Engineer: A helix phenylalanine lies amid the binding site on this target, a RelE/ParE family toxin of a type II toxin-antitoxin system.

The target is MEFYSVLLKPSVEKDFRGLPKAILSRVFSAIENLGEEPFPSKAAKLEGMDRTFRIRIGDYRIIYEVEKTKKVITILYVRHRREVYRRF

The starting nanobody is QVQLQESGGGLVAAGGSLRLSCAASGNTSLITPMGWYRQAPGKERELVASILYSGRANYADSVKGRFTISRDNAKNTVYLAMASLKPEDTAVYYCAALEPIGTFGFLSEGDDDAYWGQGTQVTVSS

Modelled complex:
């Protein structure tokens, strides 16, 4: 069993504060699980991005990177699905 | 703010049991790990048990099998059920809670940014 450290980009704290409470609890549970299972079945690799994945929680998305060599997951942001698209 | 209020400490005979409680109040929406530390006279504070938002727990080796940590997320409350108490369990027990800044996971020995309770004395007599 591989166990990954989970790091958060500084902006993720603000992302958490902006989530509805019901979504927040589901996001916390999903992130906890990533430490044990960095590639859960519901995660999808983002096209055109290296080592970057997405998990859907309602209308929100958890975007994260996996560094297999160091066994580190970095949560990049947690945003509404429309905000993810608008970054481009 | 987050304020932590401990209760349940006291004097108990060796082999006995106690249950500590710690209620969090204030702006608690981002509290993720909670847990218990203890500090005996003349010793450094040590992590006793930590519990994730999901209820997954981690324990110091010295208390495994004797202590059980649990939480009620609806009440923002963490509990420490202590059984088979020994005189060496005598300490001030501190509740701690952390918001997810920089890392996400269990409490650790170096979490200086945690919120802390005032402590509750547990004394185990032989």
């Amino acid at each position: 069993m591989e166990f990954y450290s989970v790091l958060l980009k500084p902006s993720v704290e603000k992302d958490f504060r902006g989530l509805p409470k019901a979504i927040l609890s589901r996001v916390f549970s999903a992130i906890e699980n990533l430490g044990e299972e960095p590639f859960p079945s519901k995660a999808a690799k983002l096209e055109g991005m290296d080592r970057t994945f997405r998990i859907r929680i309602g209308d929100y998305r958890i975007i994260y990177e996996v560094e297999k060599t160091k066994k580190v997951i970095t949560i990049l942001y947690v945003r509404h699905r429309r905000e993810v698209y608008r970054r481009f | 703010q987050v304020q932590l209020q401990e209760s349940g400490g006291g004097l108990v005979a060796a082999g006995g049991s106690l249950r500590l409680s710690c209620a969090a109040s204030g702006n608690t929406s981002l509290i993720t790990p909670m847990g218990w530390y203890r500090q005996a006279p003349g010793k450094e504070r040590e992590l006793v048990a930590s519990i994730l938002y999901s209820g997954r727990a981690n324990y110091a080796d010295s208390v495994k099998g004797r202590f059980t940590i649990s939480r009620d997320n609806a009440k923002n409350t963490v509990y420490l059920a202590m059984a088979s108490l020994k005189p060496e369990d005598t300490a001030v027990y501190y509740c701690a809670a952390l918001e997810p800044i920089g890392t996400f996971g269990f409490l650790s020995e170096g979490d200086d940014d945690a919120y802390w309770g005032q402590g509750t004395q547990v004394t185990v007599s032989s």

Analyst: Every structure and binding outcome here is computed, not measured. Numbering is sequential along each chain. Changed residues are the binder's, and the partners named for them are the target's.

Engineer: The first design has L52→F, P100→L and F104→G. L52 rests on E32, and P100 on F16. F104 pairs its backbone with V6 and packs against V6, L8, F28, I31 and E32. Which direction does predicted binding move?

Analyst: Sharply downward, with no reliable pose. Glycine probably leaves the hydrophobic patch between strand and helix unfilled, though the changes aren't separable.

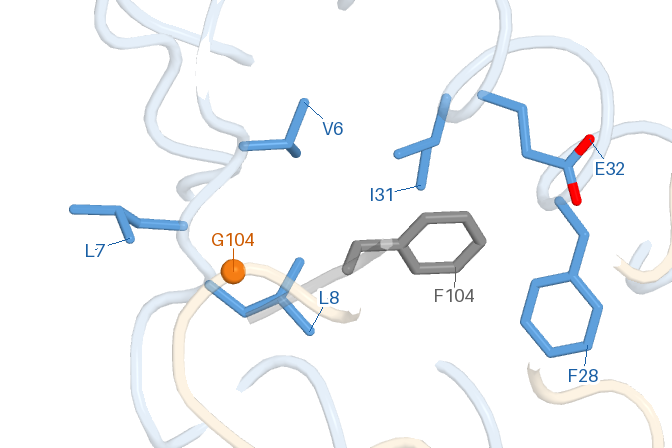
F104→G overlaid on the reference pose near target V6, L8, F28 and I31, with the old side chain gray, the new orange and the target blue. These views use one predicted model apiece and draw its polar contacts as dashes; only those that persist from model to model count as bonds in the text.

Engineer: Take L30→M, L52→Y and G102→Y. L30 contacts F16, R17 and L24, L52 meets E32, and G102 hydrogen-bonds backbone to backbone with L8. Would this bind weaker than the reference, or stronger?

Analyst: Far weaker, the prediction says, and its placement is uncertain. Tyrosine may crowd the close backbone approach that glycine allows.

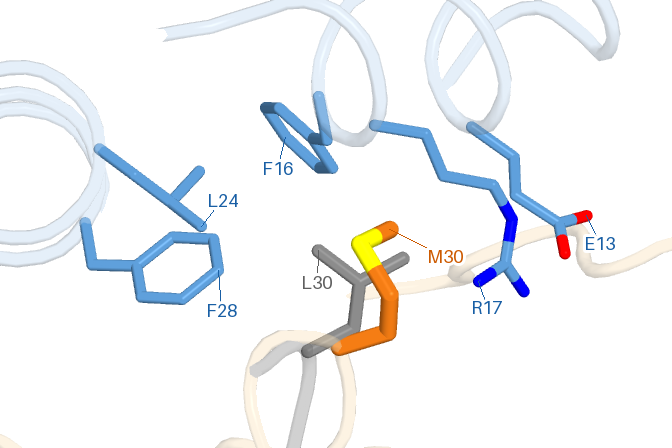
L30→M overlaid on the reference pose near target F16, R17 and L24.

Engineer: Binder S29 grazes L24 and F28, T103 skims V6 through L8, and E99 salt-bridges R17 while near like-charged E13. Do S29→T, E99→W and T103→W make the binder less effective?

Analyst: Yes, much less, as modelled. No convincing complex forms, perhaps because the tryptophans add bulk and the salt bridge goes.

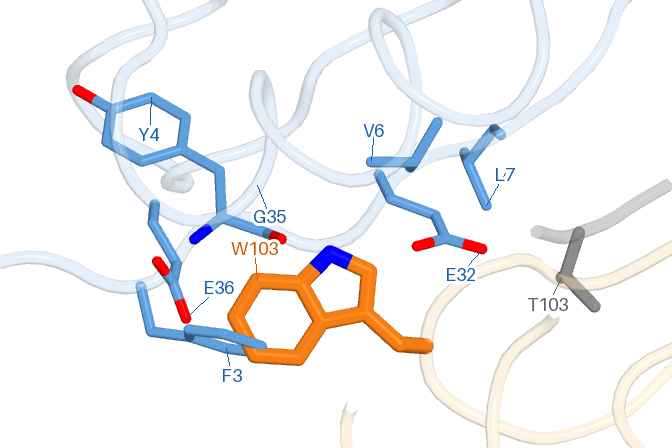
T103→W overlaid on the reference pose near target F3, V6 and L7.

Engineer: L30 lies against F16, R17 and L24, R56 pairs with E36, and E99 with R17. Where does binding go with L30→I, R56→I and E99→S?

Analyst: Steeply down in the prediction, without a dependable pose. Giving up those charge pairs could be responsible.

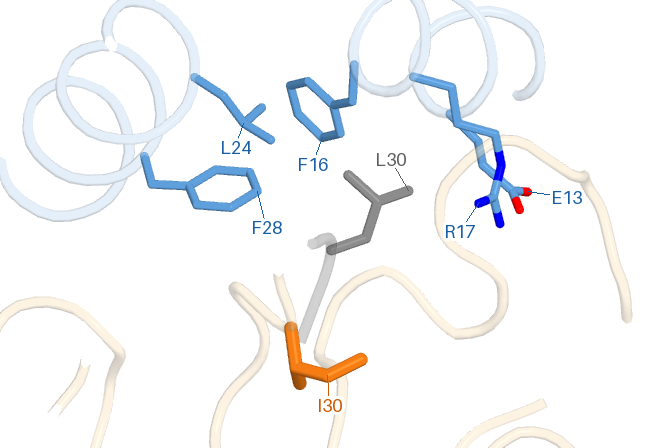
L30→I overlaid on the reference pose near target F16, R17 and L24.

Engineer: Consider P100→F, T103→V and F104→S, where the old residues touch F16, the strand and the hydrophobic patch, respectively. Weaker or stronger?

Analyst: Much weaker is expected, and the docking is unsettled. Small, polar serine seems a poor cover for that patch.

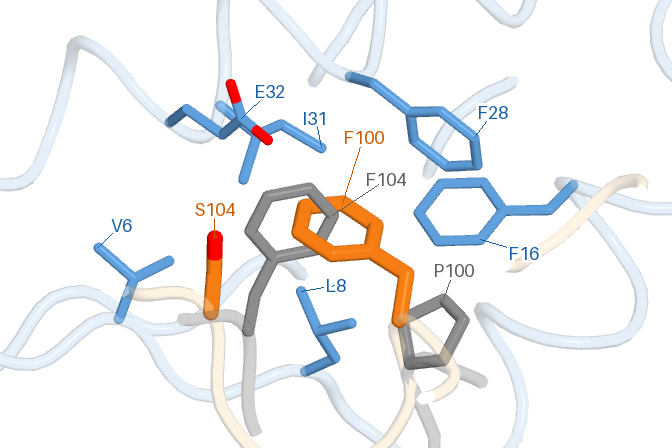
F104→S and P100→F beside target L8, F16, F28 and I31.

Engineer: L30 leans on F16, R17 and L24, T32 on F28, and S54 hydrogen-bonds to E32 by side chain and backbone. Are L30→I, T32→S and S54→V less effective?

Analyst: Yes, by a wide computed margin, with no trustworthy pose. Valine lacks serine's hydroxyl, and trimming T32 may loosen packing.

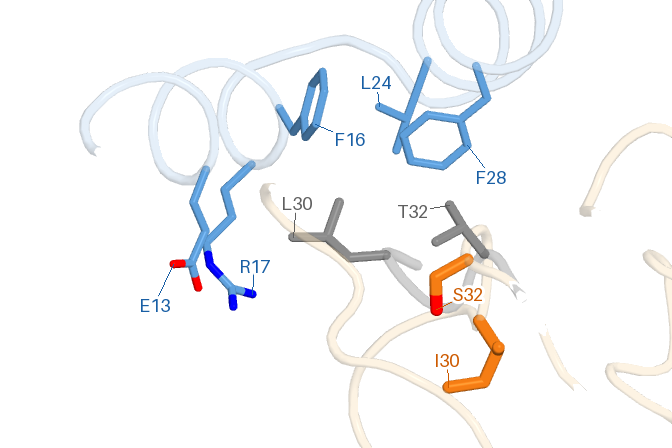
L30→I and T32→S overlaid on the reference pose near target F16, L24 and F28.

Engineer: Binder S29 brushes L24 and F28, G102 bonds to L8, and Y53 covers S25 and F28 while its backbone bonds to E32. Which way with S29→F, Y53→S and G102→A?

Analyst: Predicted binding falls heavily, and no clear pose emerges. Losing the tyrosine ring or crowding position 102 might explain it.

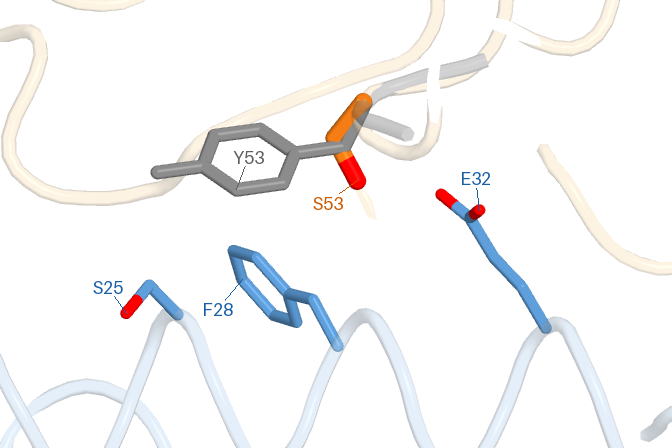
Y53→S overlaid on the reference pose near target S25, F28 and E32.

Engineer: Now L98→K, I101→T and T103→S. L98 has no lasting partner, I101 packs on E13, and T103 skims the strand. Weaker or stronger?

Analyst: Stronger, by prediction, so this becomes the reference. K98 stays unengaged, T101 grazes L8 and E13, and S103 still skims the strand. These contacts don't explain the gain.

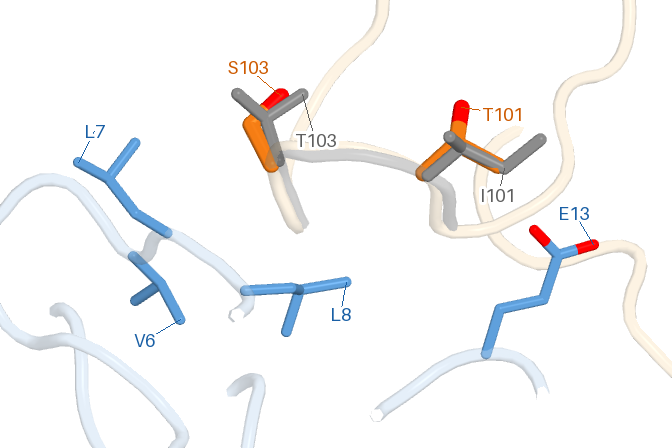
T103→S and I101→T beside target V6, L7, L8 and E13.

Engineer: R56 pairs with E36, G102 with L8, and F104 fills the patch, now reaching F16 too. Do R56→W, G102→A and F104→N reduce effectiveness?

Analyst: Yes, drastically in the model, which finds no firm placement. Polar asparagine probably mismatches the patch, and the other changes may compound that.

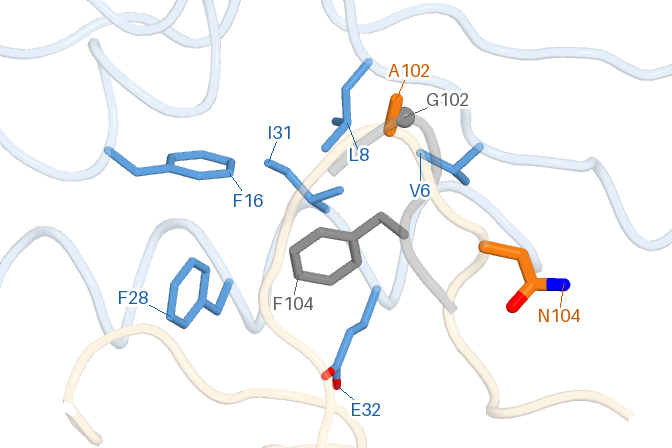
F104→N and G102→A overlaid on the reference pose near target V6, L8 and F28.

Engineer: N27 makes no steady contact, L30 meets F16, R17 and L24, and S54 bonds to E32. Where do N27→Q, L30→Y and S54→D take binding?

Analyst: Downward, as computed. Q27 stays free and Y30 keeps leucine's partners. D54 retains the backbone bond but puts negative charge beside E32, a plausible repulsion.

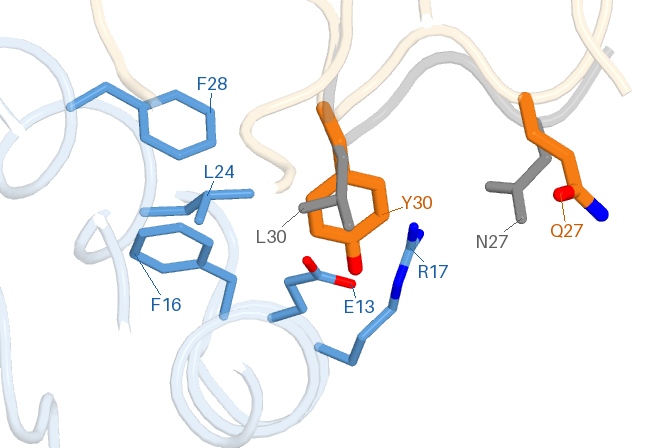
L30→Y and N27→Q beside target F16, R17 and L24.

Engineer: What about L52→I, S103→Y and F104→H, replacing residues on E32, along the strand and in the patch? Weaker or stronger?

Analyst: The forecast is far weaker. I52 still meets E32, and Y103 only grazes V6 and L7. H104 keeps the backbone bond to V6 but loses its packing, suggesting that bond alone is insufficient.

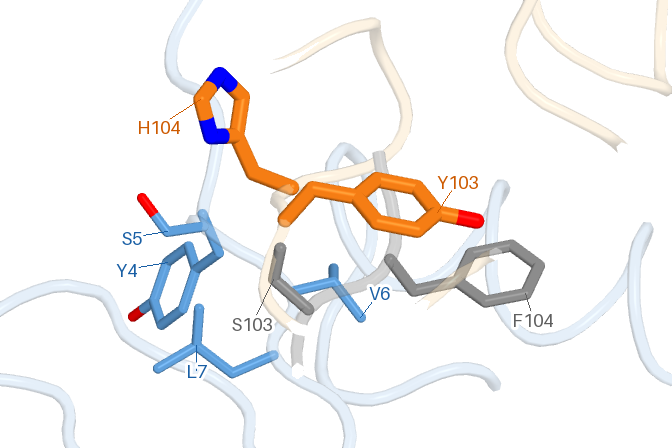
F104→H and S103→Y near target Y4 through L7, with the old binder overlaid on the new pose.

Engineer: Again L52 touches E32, P100 touches F16, and F104 occupies the patch. Are L52→N, P100→L and F104→W less effective?

Analyst: Yes, the model finds them so. N52 keeps E32, and L100 adds L8 and F28. W104 hydrogen-bonds to E32 but loses L8 and F16, while binder L30 leaves L24. The larger side chains may fit awkwardly together.

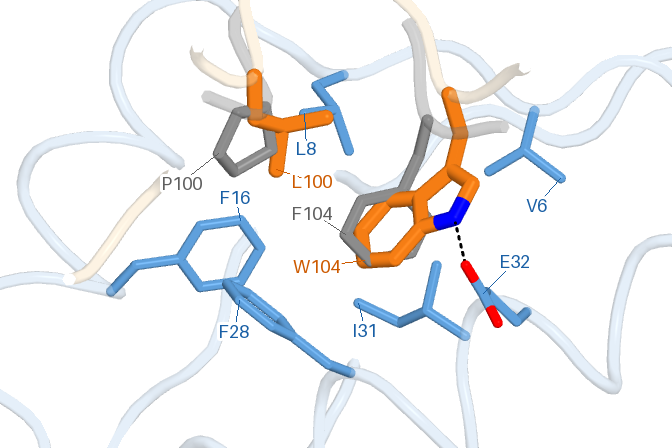
F104→W and P100→L beside target L8, F16, F28 and E32.

Engineer: L30 sits on F16, R17 and L24, Y53 on S25 and F28, and S54 bonds to E32. Which direction with L30→V, Y53→A and S54→N?

Analyst: A long way down, by prediction. N54 gains a hydrogen bond to N33, but V30 makes only glancing contact and A53 keeps just its backbone bond. Lost helix packing probably dominates.

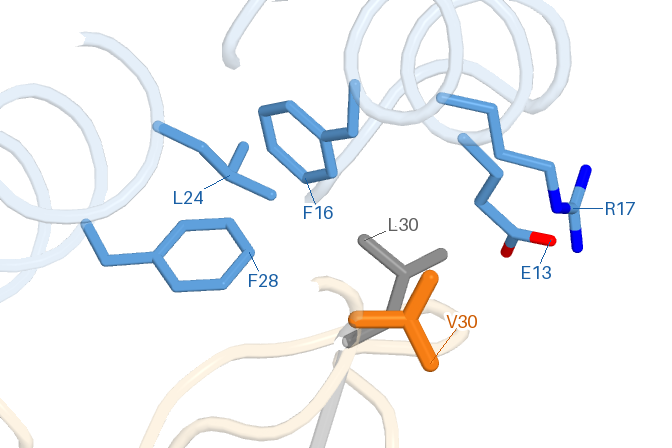
L30→V beside target F16, R17, L24 and F28.

Engineer: Y53 covers S25 and F28, P100 meets F16, and S103 skims the strand. With Y53→F, P100→T and S103→V, weaker or stronger?

Analyst: Weaker, in the calculation. F53 keeps tyrosine's contacts, T100 adds L8, V103 packs on L7, and binder L30 shifts from L24 to E13. The contacts offer no clear cause.

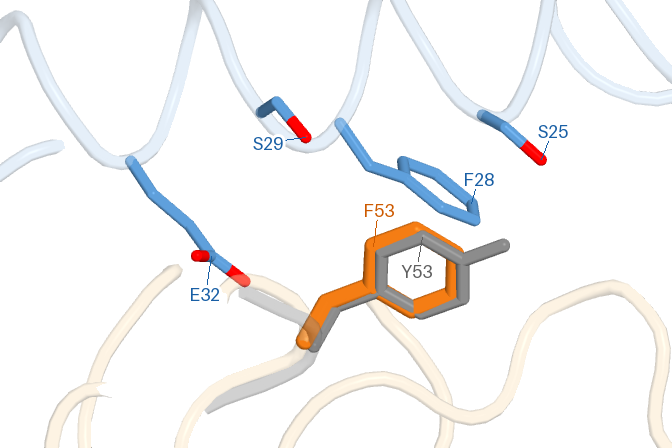
Y53→F beside target S25, F28 and E32.

Engineer: Binder S29 brushes L24 and F28, P100 rests on F16, and F104 fills the patch. Do S29→F, P100→A and F104→I make it less effective?

Analyst: No, it is predicted to be more effective, and becomes the reference. F29 packs against F16, R17 and L24, and A100 grazes L8, F16 and F28. I104 keeps the V6 bond and packs on I31 and E32. Binder L30 moves from L24 to E13, and Y53 gains a hydrogen bond to S25. The new ring and slimmer CDR3 may seat better together.

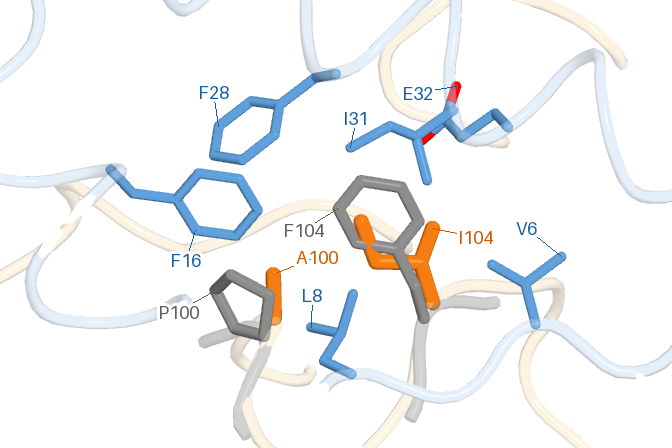
F104→I and P100→A beside target L8, F16, F28 and I31.

Engineer: Next come P33→T, T101→K and S108→K. P33 and S108 lack steady partners, while T101 now packs on E13. Which way does binding move?

Analyst: Upward in the prediction, making this the reference. T33 and K108 remain unengaged, while A100 settles against F16 and F28. K101 salt-bridges E13, which plausibly outweighs its proximity to positive R17.

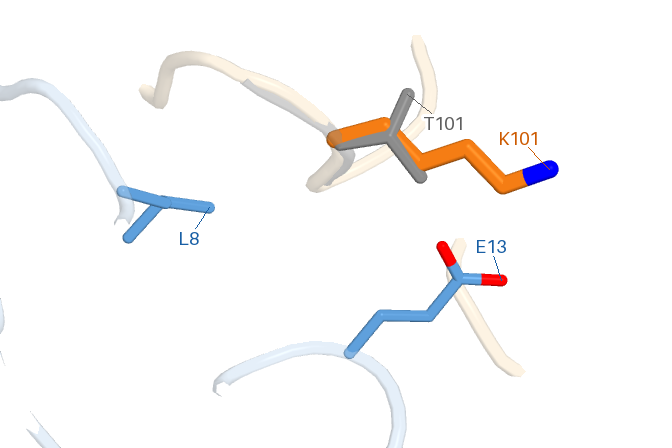
T101→K beside target L8 and E13.

Engineer: Here F29 packs on R17, L30 on E13 and F16, and R56 pairs with E36. Are F29→I, L30→I and R56→P weaker or stronger?

Analyst: Weaker is the expectation. I30 reaches F16, R17, L24 and F28, but I29 and P56 disengage. Binder K101 loses its salt bridge and Y53 its bond to S25, probably adding to the cost.

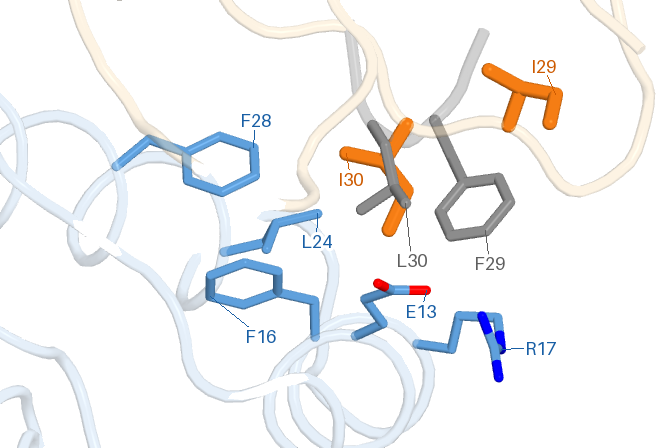
L30→I and F29→I beside target E13, F16, R17 and L24.

Engineer: F29 touches R17, L30 touches E13 and F16, and L52 touches E32. Do F29→Y, L30→H and L52→M leave the binder less effective?

Analyst: Yes, according to the model. Y29 adds L24 and M52 keeps E32, but H30 merely grazes F28 and K101's salt bridge disappears. Histidine may not hold that helix as leucine does.

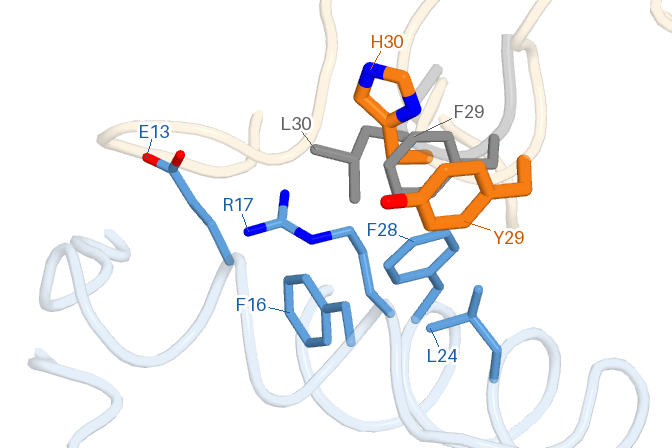
F29→Y and L30→H beside target E13, F16, R17 and F28.

Engineer: Which design is best overall?

Analyst: The one that adds P33→T, T101→K and S108→K to the earlier gains. It has a confident modelled interface and is predicted to bind far better than the start: QVQLQESGGGLVAAGGSLRLSCAASGNTFLITTMGWYRQAPGKERELVASILYSGRANYADSVKGRFTISRDNAKNTVYLAMASLKPEDTAVYYCAAKEAKGSIGFLKEGDDDAYWGQGTQVTVSS

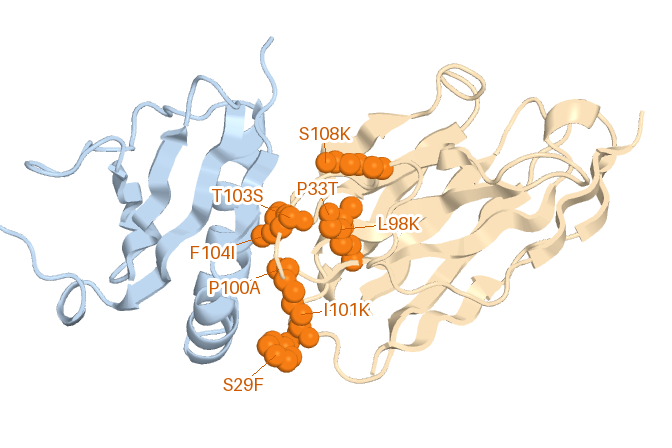
The final complex, with the target pale blue, the binder pale orange and side chains differing from the start as orange spheres.

Engineer: What does this target want from a binder?

Analyst: The predictions favor backbone pairing with its strand, binder G102 to L8 and I104 to V6, with a moderately sized hydrophobic side chain at 104 against L8 and I31. Small residues suit 100 and 103, and F106 covers target F3.

On the helices, they favor binder F29 on R17, L30 on F16, and T32 and Y53 on F28. The acidic residues take complementary partners: K101 for E13, R56 for E36, and S54's hydroxyl for E32, with L52 packed alongside.

They argue against glycine or polar residues at 104, any side chain at 102, negative charge at 54, and replacing L30 or Y53. Since every design combines changes, each single-position preference remains an inference.